Editing an antibody Fv against a molybdopterin converting factor subunit

The target is the small subunit of molybdopterin converting factor from Desulfurococcus, whose residues appear without a prefix: MKVRVRYMLWLESKAGTREEVIELNKGSTLRGLLEIVSERHPGLAKYISELLQGTSQIIVLHNSKTSGKGLDTVLMDMDTVVLMPPVSGG

The starting Fv has heavy (H:) and light (L:) chains, each numbered sequentially: VH: EVQLVQSGAEVKKPGSSVKVSCKASGGTSIFSAISWVRQAPGQGLEWMGVIVLRNGKTDYAQKFQGRVTITADESTSTAYMELSSLRSEDTAVYYCARSRYGSDSAYIDYWGQGTLVTVSS VL: NFMLTQPHSVSESPGKTVTISCTRSSGDIGYNFVQWYQQRPGSAPTTVIYRNSNRPSGVPDRFSGSIDSSSNSASLTISGLKTEDEADYYCQSYDSSSGAMVFGGGTKLTVL

Structure prediction before any mutation:
């Protein structure tokens, strides 16, 4: 299955792209997706590590919403995932 | 650039053990692991087991359970595979392979040159 | 537990296109990424496709991979065949329940 990933604001420069389509196994979760994102984009590895540990301020949106299941959220074909930094004063 | 350099060819008698080394150099990853894969003459690739470098966790193929031990020495960046109670059918080329083990995937990105182990009386 | 089945051999002429199949015995092919490895005679394998369709750096774009749920199979496609492509090709998947890598039996590609 395939999902779309978008990198907002300064995350775009760390990823080297604004958006991409990533192929996943059926039944993959946000955790599995983030592991692949980290491999594809070394510039994101530090921030993904923080997300996986639950210490990140980066917001992960699944189809425009946050999920109560967090990183265990199961993804479906053609889903969109947005990585967005916190927008309040940095 | 990851490079895997294995120890040299060995000739062993039945009933003995062999320990093959695999020195890794180059890049790192939190998902890095070393897999061991063997290939008997004229045969296909056979997975033996893996060690995950971050935590030292091992998994072994059921066929080799009890005969194979995979270890790693972080200080020398070297992994080892020891196979005991050797038989003639263990004659093969033994490959170490740097692999990426994630939560739901595993694949090899770099292969060692192979180590021929010949078991003969 | 599942097995991966490949044809024993395939052949095609230089400049043509060949497809090597890899059929999964149980469970959907889409649940576990498929990799492809090339092994030239006397050499160690090298990775040519990972996660179904991705090419490592240095692998020509004439190598492509895909999966098909309807046939429950993966395919390695090599277009513009060259004599240097003559090799054995192995598919591999991962059984997350056992932690095991599963290899196909291999396919000998002959370029005539």
């Amino acid at each position: 299955m395939k999902v779309r990933v978008r990198y907002m604001l300064w995350l775009e420069s760390k990823a080297g792209t604004r958006e991409e389509v990533i192929e996943l196994n059926k039944g993959s979760t946000l955790r599995g997706l983030l592991e692949i994102v980290s491999e594809r984009h070394p510039g994101l590895a530090k921030y993904i590590s923080e997300l996986l540990q639950g210490t990140s301020q980066i917001i992960v949106l699944h189809n425009s919403k946050t999920s109560g299941k967090g990183l265990d959220t199961v993804l479906m074909d053609m889903d969109t995932v947005v990585l967005m930094p916190p927008v309040s004063g940095g | 650039e990851v490079q895997l350099v294995q120890s040299g060819a060995e000739v062993k008698k039945p009933g003995s053990s062999v320990k093959v080394s695999c020195k890794a150099s180059g890049g790192t990853s939190i998902f890095s692991a070393i897999s061991w894969v063997r290939q008997a003459p004229g045969q296909g690739l056979e997975w033996m087991g893996v060690i995950v470098l971050r935590n030292g966790k091992t998994d072994y193929a059921q066929k080799f359970q009890g005969r194979v031990t995979i270890t790693a020495d972080e200080s020398t960046s070297t992994a080892y595979m020891e196979l005991s109670s050797l038989r003639s059918e263990d004659t093969a080329v033994y490959y170490c392979a740097r692999s990426r083990y994630g939560s739901d995937s595993a694949y090899i990105d770099y292969w060692g040159q192979g180590t021929l182990v010949t078991v003969s009386s | 537990n599942f097995m991966l089945t490949q044809p024993h051999s395939v052949s095609e002429s230089p400049g043509k296109t060949v497809t090597i199949s890899c059929t999964r015995s149980s469970g959907d092919i889409g649940y576990n990424f498929v990799q492809w490895y090339q092994q030239r005679p006397g050499s160690a394998p090298t990775t040519v496709i990972y996660r179904n369709s991705n090419r490592p750096s240095g692998v020509p774009d004439r190598f492509s991979g895909s999966i098909d749920s309807s046939s429950n199979s993966a395919s390695l496609t090599i277009s513009g065949l060259k004599t240097e492509d003559e090799a054995d090709y192995y598919c591999q998947s991962y059984d997350s329940s056992s932690g095991a890598m599963v290899f196909g039996g291999g396919t000998k590609l002959t370029v005539l």

Every structure and outcome described here is computed rather than measured.

How does H:p.Asp104Tyr + L:p.Tyr31Ser compare with the starting design, the initial baseline? H:Asp104 hydrogen-bonds to Ser28 and lies near the like-charged Glu35, L:Tyr31 rests against Lys26, and both form backbone hydrogen bonds to Asn25.

Result: The variant ranks far worse. It cannot be placed reliably on the target, so no new contacts are available to explain the loss or assign it to either edit.

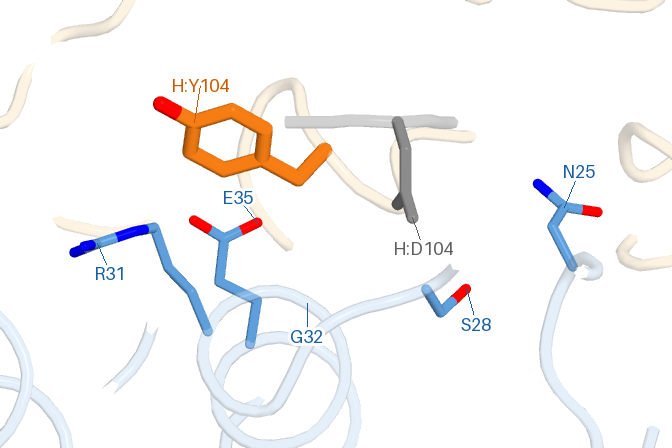
H:p.Asp104Tyr, with the old side chain gray, the new one orange, and target residues Asn25, Ser28, Arg31, Gly32 and Glu35 blue. Only one of the repeated predictions is pictured each time, with dashes for its possible hydrogen bonds; a bond that most other predictions lack is treated as absent in the text.

What follows from the conservative pair H:p.Arg100Lys + L:p.Asn32Gln? In CDR-H3, H:Arg100 lies against Glu39 and forms a salt bridge with it, while L:Asn32 in CDR-L1 only grazes Asn25.

Result: The pair is predicted to impair binding. Glutamine still grazes Asn25, but lysine hardly reaches Glu39, and L:Asp28 stops packing against Lys26. Positive charge alone apparently cannot replace the broader contact that arginine offers.

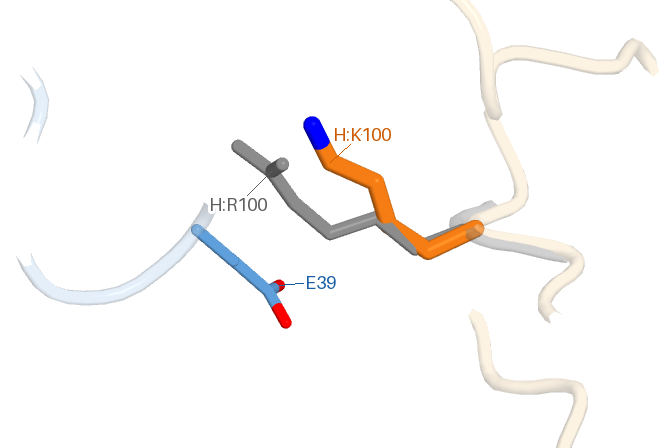
H:p.Arg100Lys beside the target's Glu39.

How does L:p.Tyr31Gln + L:p.Asn32Lys fare? The tyrosine packs against Lys26 and bonds through its backbone to Asn25, which the asparagine just brushes.

Result: The variant is predicted to bind much more weakly. Both new residues merely skim Asn25. L:Gly30 and L:Asn52 gain hydrogen bonds to Asn25 and H:Ile30 meets Ser49, but H:Asp104 loses its Asn25 bond and L:Asp28 its packing with Lys26. The tyrosine ring may matter as a surface for the hydrocarbon stem of Lys26.

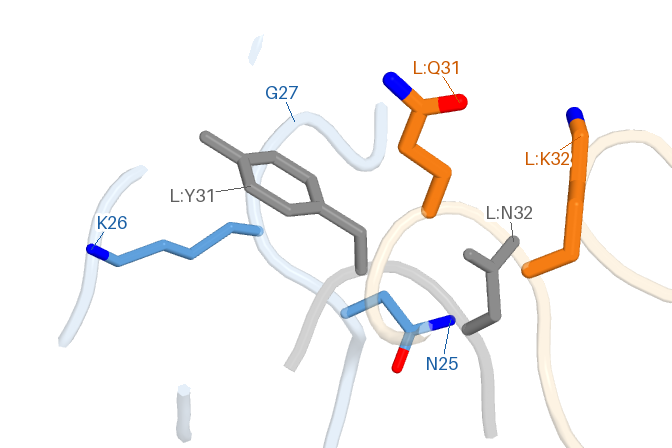
L:p.Tyr31Gln + L:p.Asn32Lys with target residues Asn25, Lys26 and Gly27.

What does H:p.Arg100Phe + L:p.Gly99Lys do? It replaces the arginine salt-bridged to Glu39 and a CDR-L3 glycine that has no lasting target contact.

Result: This variant is superior by the score and becomes the baseline. H:Phe100 lies against both Glu35 and Glu39, L:Lys99 makes no stable contact, and L:Ser53 loses its hydrogen bond to Glu23. The ring plausibly covers the methylene groups of glutamates one helical turn apart, although the added lysine could also contribute.

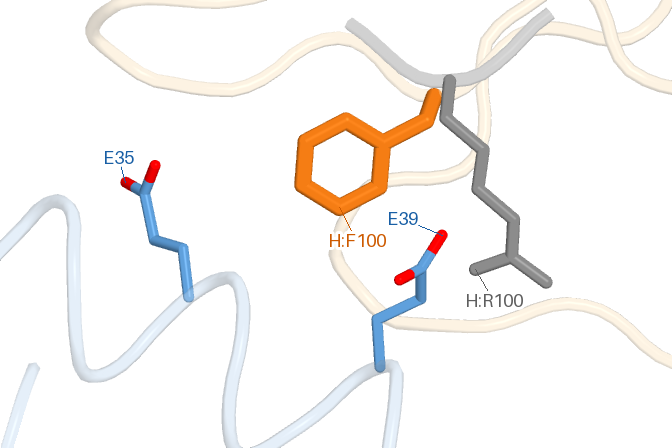
H:p.Arg100Phe next to Glu35 and Glu39 of the target.

What happens with H:p.Asp104Phe + L:p.Ser53Gly? The aspartate bonds to Asn25 and Ser28 near Glu35, and the CDR-L2 serine now only brushes Glu23.

Result: The edits are predicted to diminish binding sharply. H:Phe104 keeps the backbone bond to Asn25 and settles against Ser28, Thr29 and Gly32, but the Ser28 hydrogen bond is gone. L:Gly53 loses touch with the target, while H:Phe31 gains Ser38. Extra packing may be a poor trade for a polar bond here, though glycine could also loosen CDR-L2.

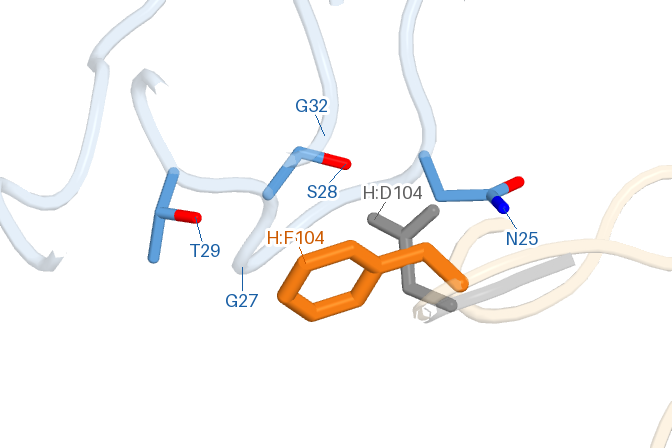
H:p.Asp104Phe among target residues Asn25, Gly27, Ser28, Thr29 and Gly32.

How does the acidic pair L:p.Gly30Glu + L:p.Tyr31Asp compare? L:Gly30 shares a backbone-to-backbone hydrogen bond with Lys26, and L:Tyr31 leans on that same lysine.

Result: The variant is far inferior by the score. L:Glu30 keeps the bond and adds packing with Lys26, while L:Asp31 exchanges Lys26 packing for a backbone bond to Asn25. H:Phe31 gains Ser38, and L:Asp28 loses its packing and salt bridge with Lys26. Removing the ring and crowding acids into one loop probably outweigh any attraction to the lysine.

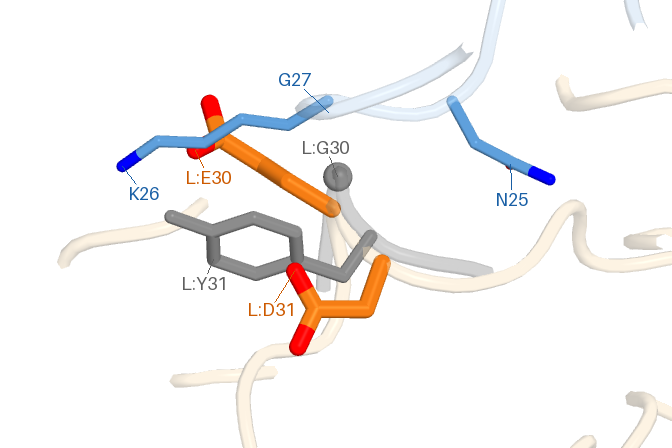
L:p.Gly30Glu + L:p.Tyr31Asp near the target's Asn25, Lys26 and Gly27.

What is the effect of L:p.Ser96Gly? This CDR-L3 serine has no persistent contact with the target.

Result: The variant ranks about the same, and the baseline stays. Glycine makes no lasting contact either, suggesting that the hydroxyl contributes little.

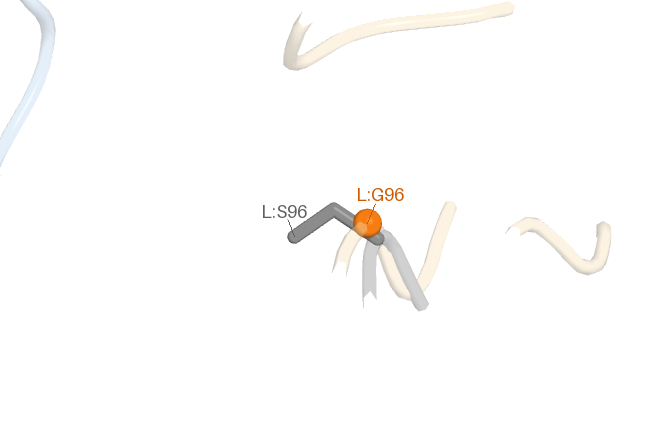
L:p.Ser96Gly, with no target residue near enough to draw.

How does H:p.Asp109Lys + L:p.Ala100Val fare? Neither original residue, in CDR-H3 and CDR-L3 respectively, touches the target consistently.

Result: The pair is predicted to boost binding, and both edits join the baseline. H:Lys109 forms a salt bridge with Glu39, while L:Val100 has no stable contact. The charge reversal is the likelier cause, since it gives an acidic helix a positive partner, but neither edit is tested alone.

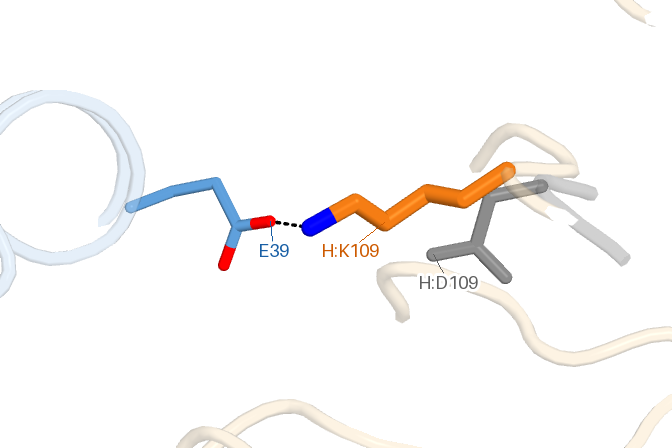
H:p.Asp109Lys with the target's Glu39.

What does H:p.Ala106Leu do? The alanine sits in CDR-H3 without a regular partner on the target.

Result: The variant is predicted to bind more tightly and becomes the baseline. Leucine has no regular partner either, so contacts do not explain the gain. Its larger side chain might help hold the loop in shape.

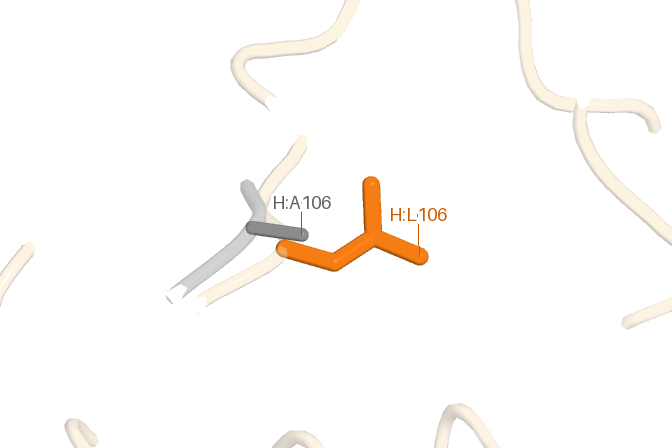
H:p.Ala106Leu, with no target residue within drawing range.

What follows from H:p.Asp104Glu + L:p.Phe33Pro? H:Asp104 bonds to Asn25 and Ser28. L:Phe33, in CDR-L1, nestles against Glu23, Leu24, Asn25 and Ile36 and bonds through its backbone to Asn25.

Result: The variant ranks much worse. H:Glu104 trades the original bonds for packing with Ser28 and hydrogen bonds to Thr29, and L:Pro33 retains only packing with Asn25. Neighbors shift too, with L:Asn52 moving from Glu23 to Asn25. Proline lacks both an aromatic ring and a backbone NH, a likely cost, and glutamate may be too long for the aspartate's site.

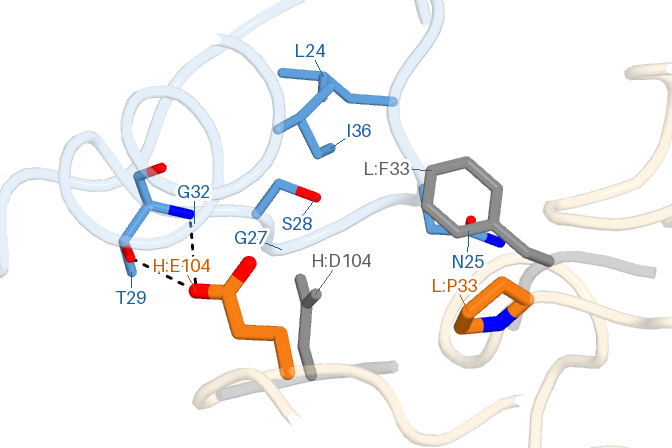
H:p.Asp104Glu + L:p.Phe33Pro with target residues including Leu24, Asn25, Ser28, Thr29 and Ile36.

How does H:p.Gly102Asn + L:p.Phe33Tyr compare? The CDR-H3 glycine skims Glu35, and the phenylalanine covers Glu23, Leu24, Asn25 and Ile36.

Result: The pair is predicted to impair binding greatly. H:Asn102 bonds to Glu35, but H:Ser103 loses its bonds to that residue and H:Phe31 leaves Leu52. L:Tyr33 adds a bond to the Asn25 backbone and gives up Glu23, while L:Tyr31 bonds to Asn25 and L:Asn54 to Arg40. The new hydrogen bonds seem to displace better contacts, and either edit could be responsible.

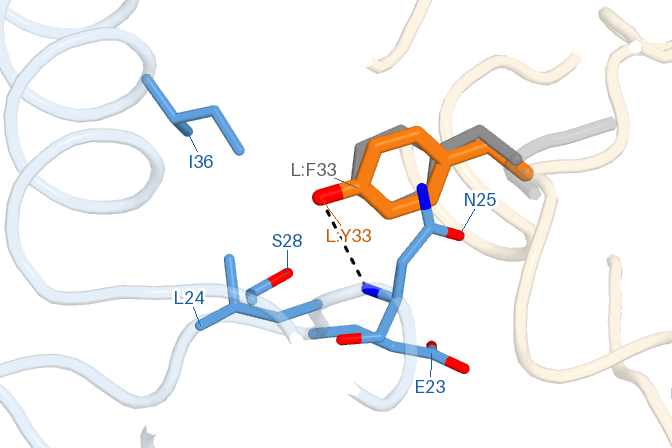
L:p.Phe33Tyr beside target residues Glu23, Leu24, Asn25, Ser28 and Ile36.

What happens with H:p.Tyr107Phe + L:p.Asn32Gln? In this baseline, H:Tyr107 of CDR-H3 makes only glancing contact with Glu39, as L:Asn32 does with Asn25.

Result: The variant is predicted to bind far more weakly. H:Phe107 has no lasting contact, and L:Gln32 gains a backbone bond to Asn25. Elsewhere, H:Asp104 loses its Ser28 bond and L:Asp28 its Lys26 packing. One or both of the original residues may help position the loops around them.

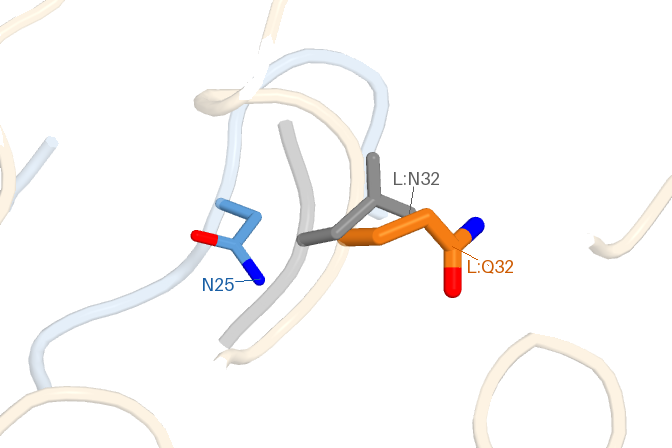
L:p.Asn32Gln next to the target's Asn25.

What is the effect of H:p.Phe31Thr? This CDR-H1 ring rests on Glu35 and Leu52.

Result: Predicted binding is essentially unchanged, and the baseline keeps phenylalanine. Threonine holds Glu35 but not Leu52, while H:Phe100 picks up Ile36. The Leu52 contact appears dispensable or readily offset.

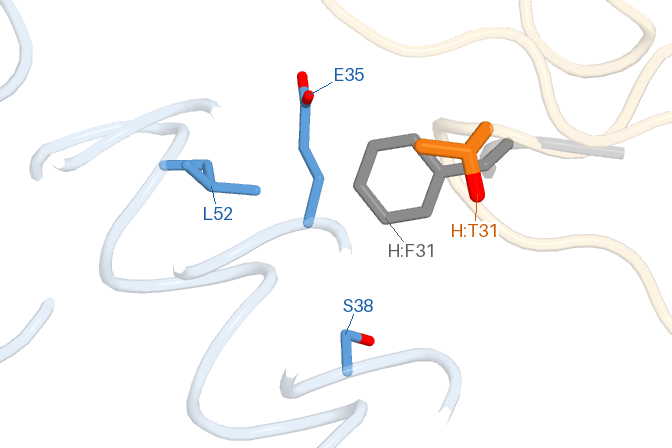
H:p.Phe31Thr with target residues Glu35, Ser38 and Leu52.

How does L:p.Gly30His fare? The glycine's main chain hydrogen-bonds to that of Lys26.

Result: The variant is about level by the score and is not carried forward. Histidine preserves the bond, which needs no particular side chain. L:Asp28 loses its packing and salt bridge with Lys26, which suggests that similar losses in earlier variants are not their main problem.

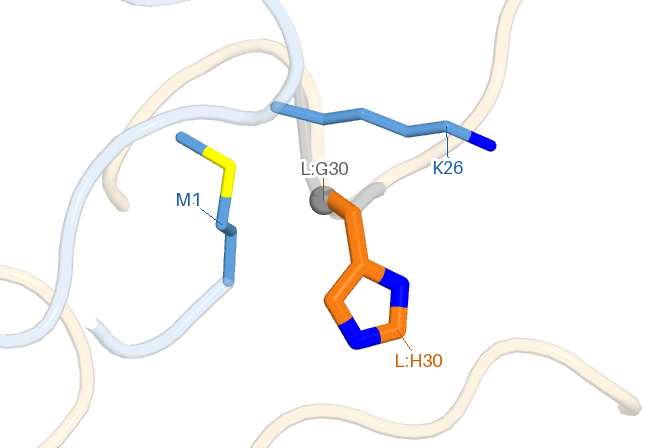
L:p.Gly30His near Met1 and Lys26 of the target.

What does L:p.Phe33Arg do? The ring it replaces lies across Glu23, Leu24, Asn25 and Ile36, with a backbone bond to Asn25.

Result: This edit alone is predicted to diminish binding severely, and no dependable bound arrangement emerges. A flexible, charged side chain probably suits the nonpolar surface of Leu24 and Ile36 poorly, even with Glu23 nearby.

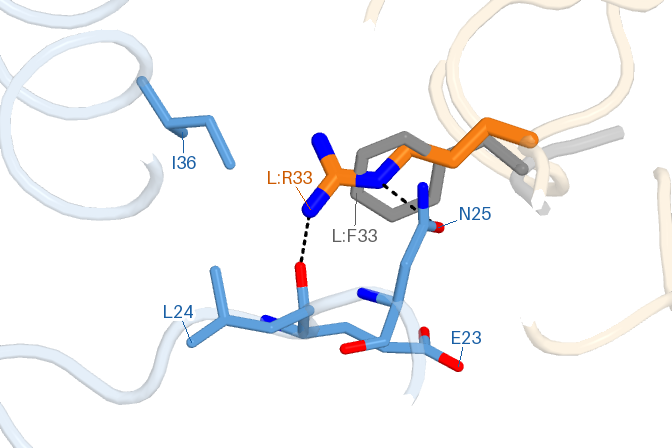
L:p.Phe33Arg with the target's Glu23, Leu24, Asn25 and Ile36.

How does H:p.Phe100Leu + L:p.Tyr31Asp compare? H:Phe100 spans Glu35 and Glu39, and L:Tyr31 lies along Lys26.

Result: The variant ranks far worse. Leucine reaches only Glu39, and aspartate scarcely meets Asn25 and Lys26. Lost aromatic packing is the likely cause, although the share of each site is unknown.

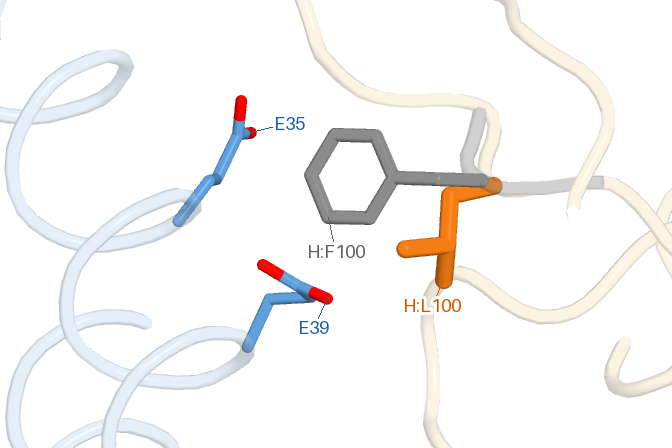
H:p.Phe100Leu beside target residues Glu35 and Glu39.

What follows from H:p.Phe100Lys + H:p.Asp104Thr? The phenylalanine covers Glu35 and Glu39, while the aspartate bonds to Asn25 and Ser28 close to the negative charge of Glu35.

Result: The variant is greatly inferior by the score. Lysine packs only against Glu39, with no salt bridge, and threonine just grazes Asn25. Any relief of charge repulsion seems too small to repay the lost packing and hydrogen bonds.

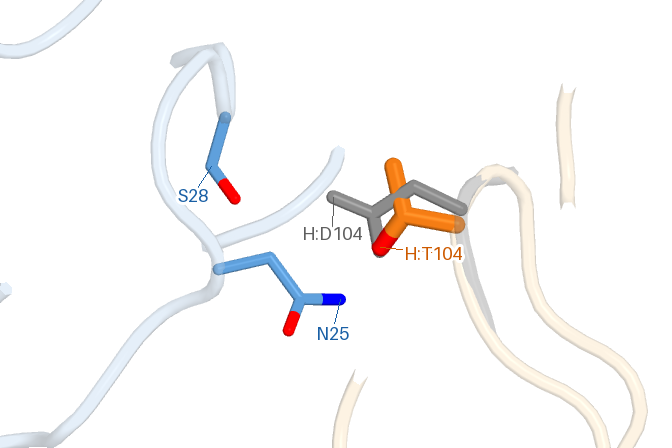
H:p.Asp104Thr with the target's Asn25 and Ser28.

The best design overall carries H:p.Arg100Phe + H:p.Ala106Leu + H:p.Asp109Lys + L:p.Gly99Lys + L:p.Ala100Val. It ranks far better than the start, and its interface is predicted with confidence.

Its sequence is: VH: EVQLVQSGAEVKKPGSSVKVSCKASGGTSIFSAISWVRQAPGQGLEWMGVIVLRNGKTDYAQKFQGRVTITADESTSTAYMELSSLRSEDTAVYYCARSFYGSDSLYIKYWGQGTLVTVSS VL: NFMLTQPHSVSESPGKTVTISCTRSSGDIGYNFVQWYQQRPGSAPTTVIYRNSNRPSGVPDRFSGSIDSSSNSASLTISGLKTEDEADYYCQSYDSSSKVMVFGGGTKLTVL

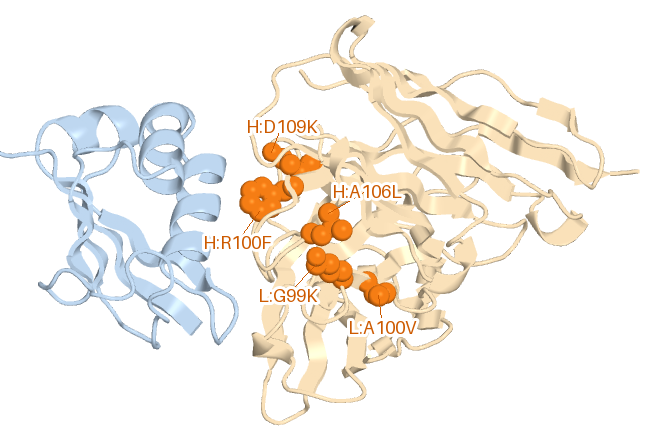
The whole final complex, with the target pale blue, the binder pale orange and the side chains that differ from the start as orange spheres.

Along the target's acidic helix, the predictions favor an aromatic ring at H:100 over Glu35 and Glu39, a lysine at H:109 to pair with Glu39, and H:Ser103 left free to bond to Glu35. They also favor leucine over alanine at H:106, the only gain traced to a single edit, although it makes no stable target contact.

Around the stretch from Glu23 to Ser28, they favor keeping phenylalanine at L:33 against Leu24 and nearby Ile36, tyrosine at L:31 against Lys26, and the short, polar aspartate at H:104 for Asn25 and Ser28. The evidence for L:31 and H:104 is consistent but comes only from paired edits. L:Asn52 and the L:30 backbone supply further hydrogen bonds, while H:31, L:30 and L:96 each tolerate the single edit tried.

The predictions argue against replacing the rings at H:100, L:31 and L:33 with small or charged residues, even when the charge looks complementary, and against adding hydrogen bonds that displace existing ones. They also call for caution with conservative-looking edits at L:32, L:33 and H:107, which appear only in variants that rank worse.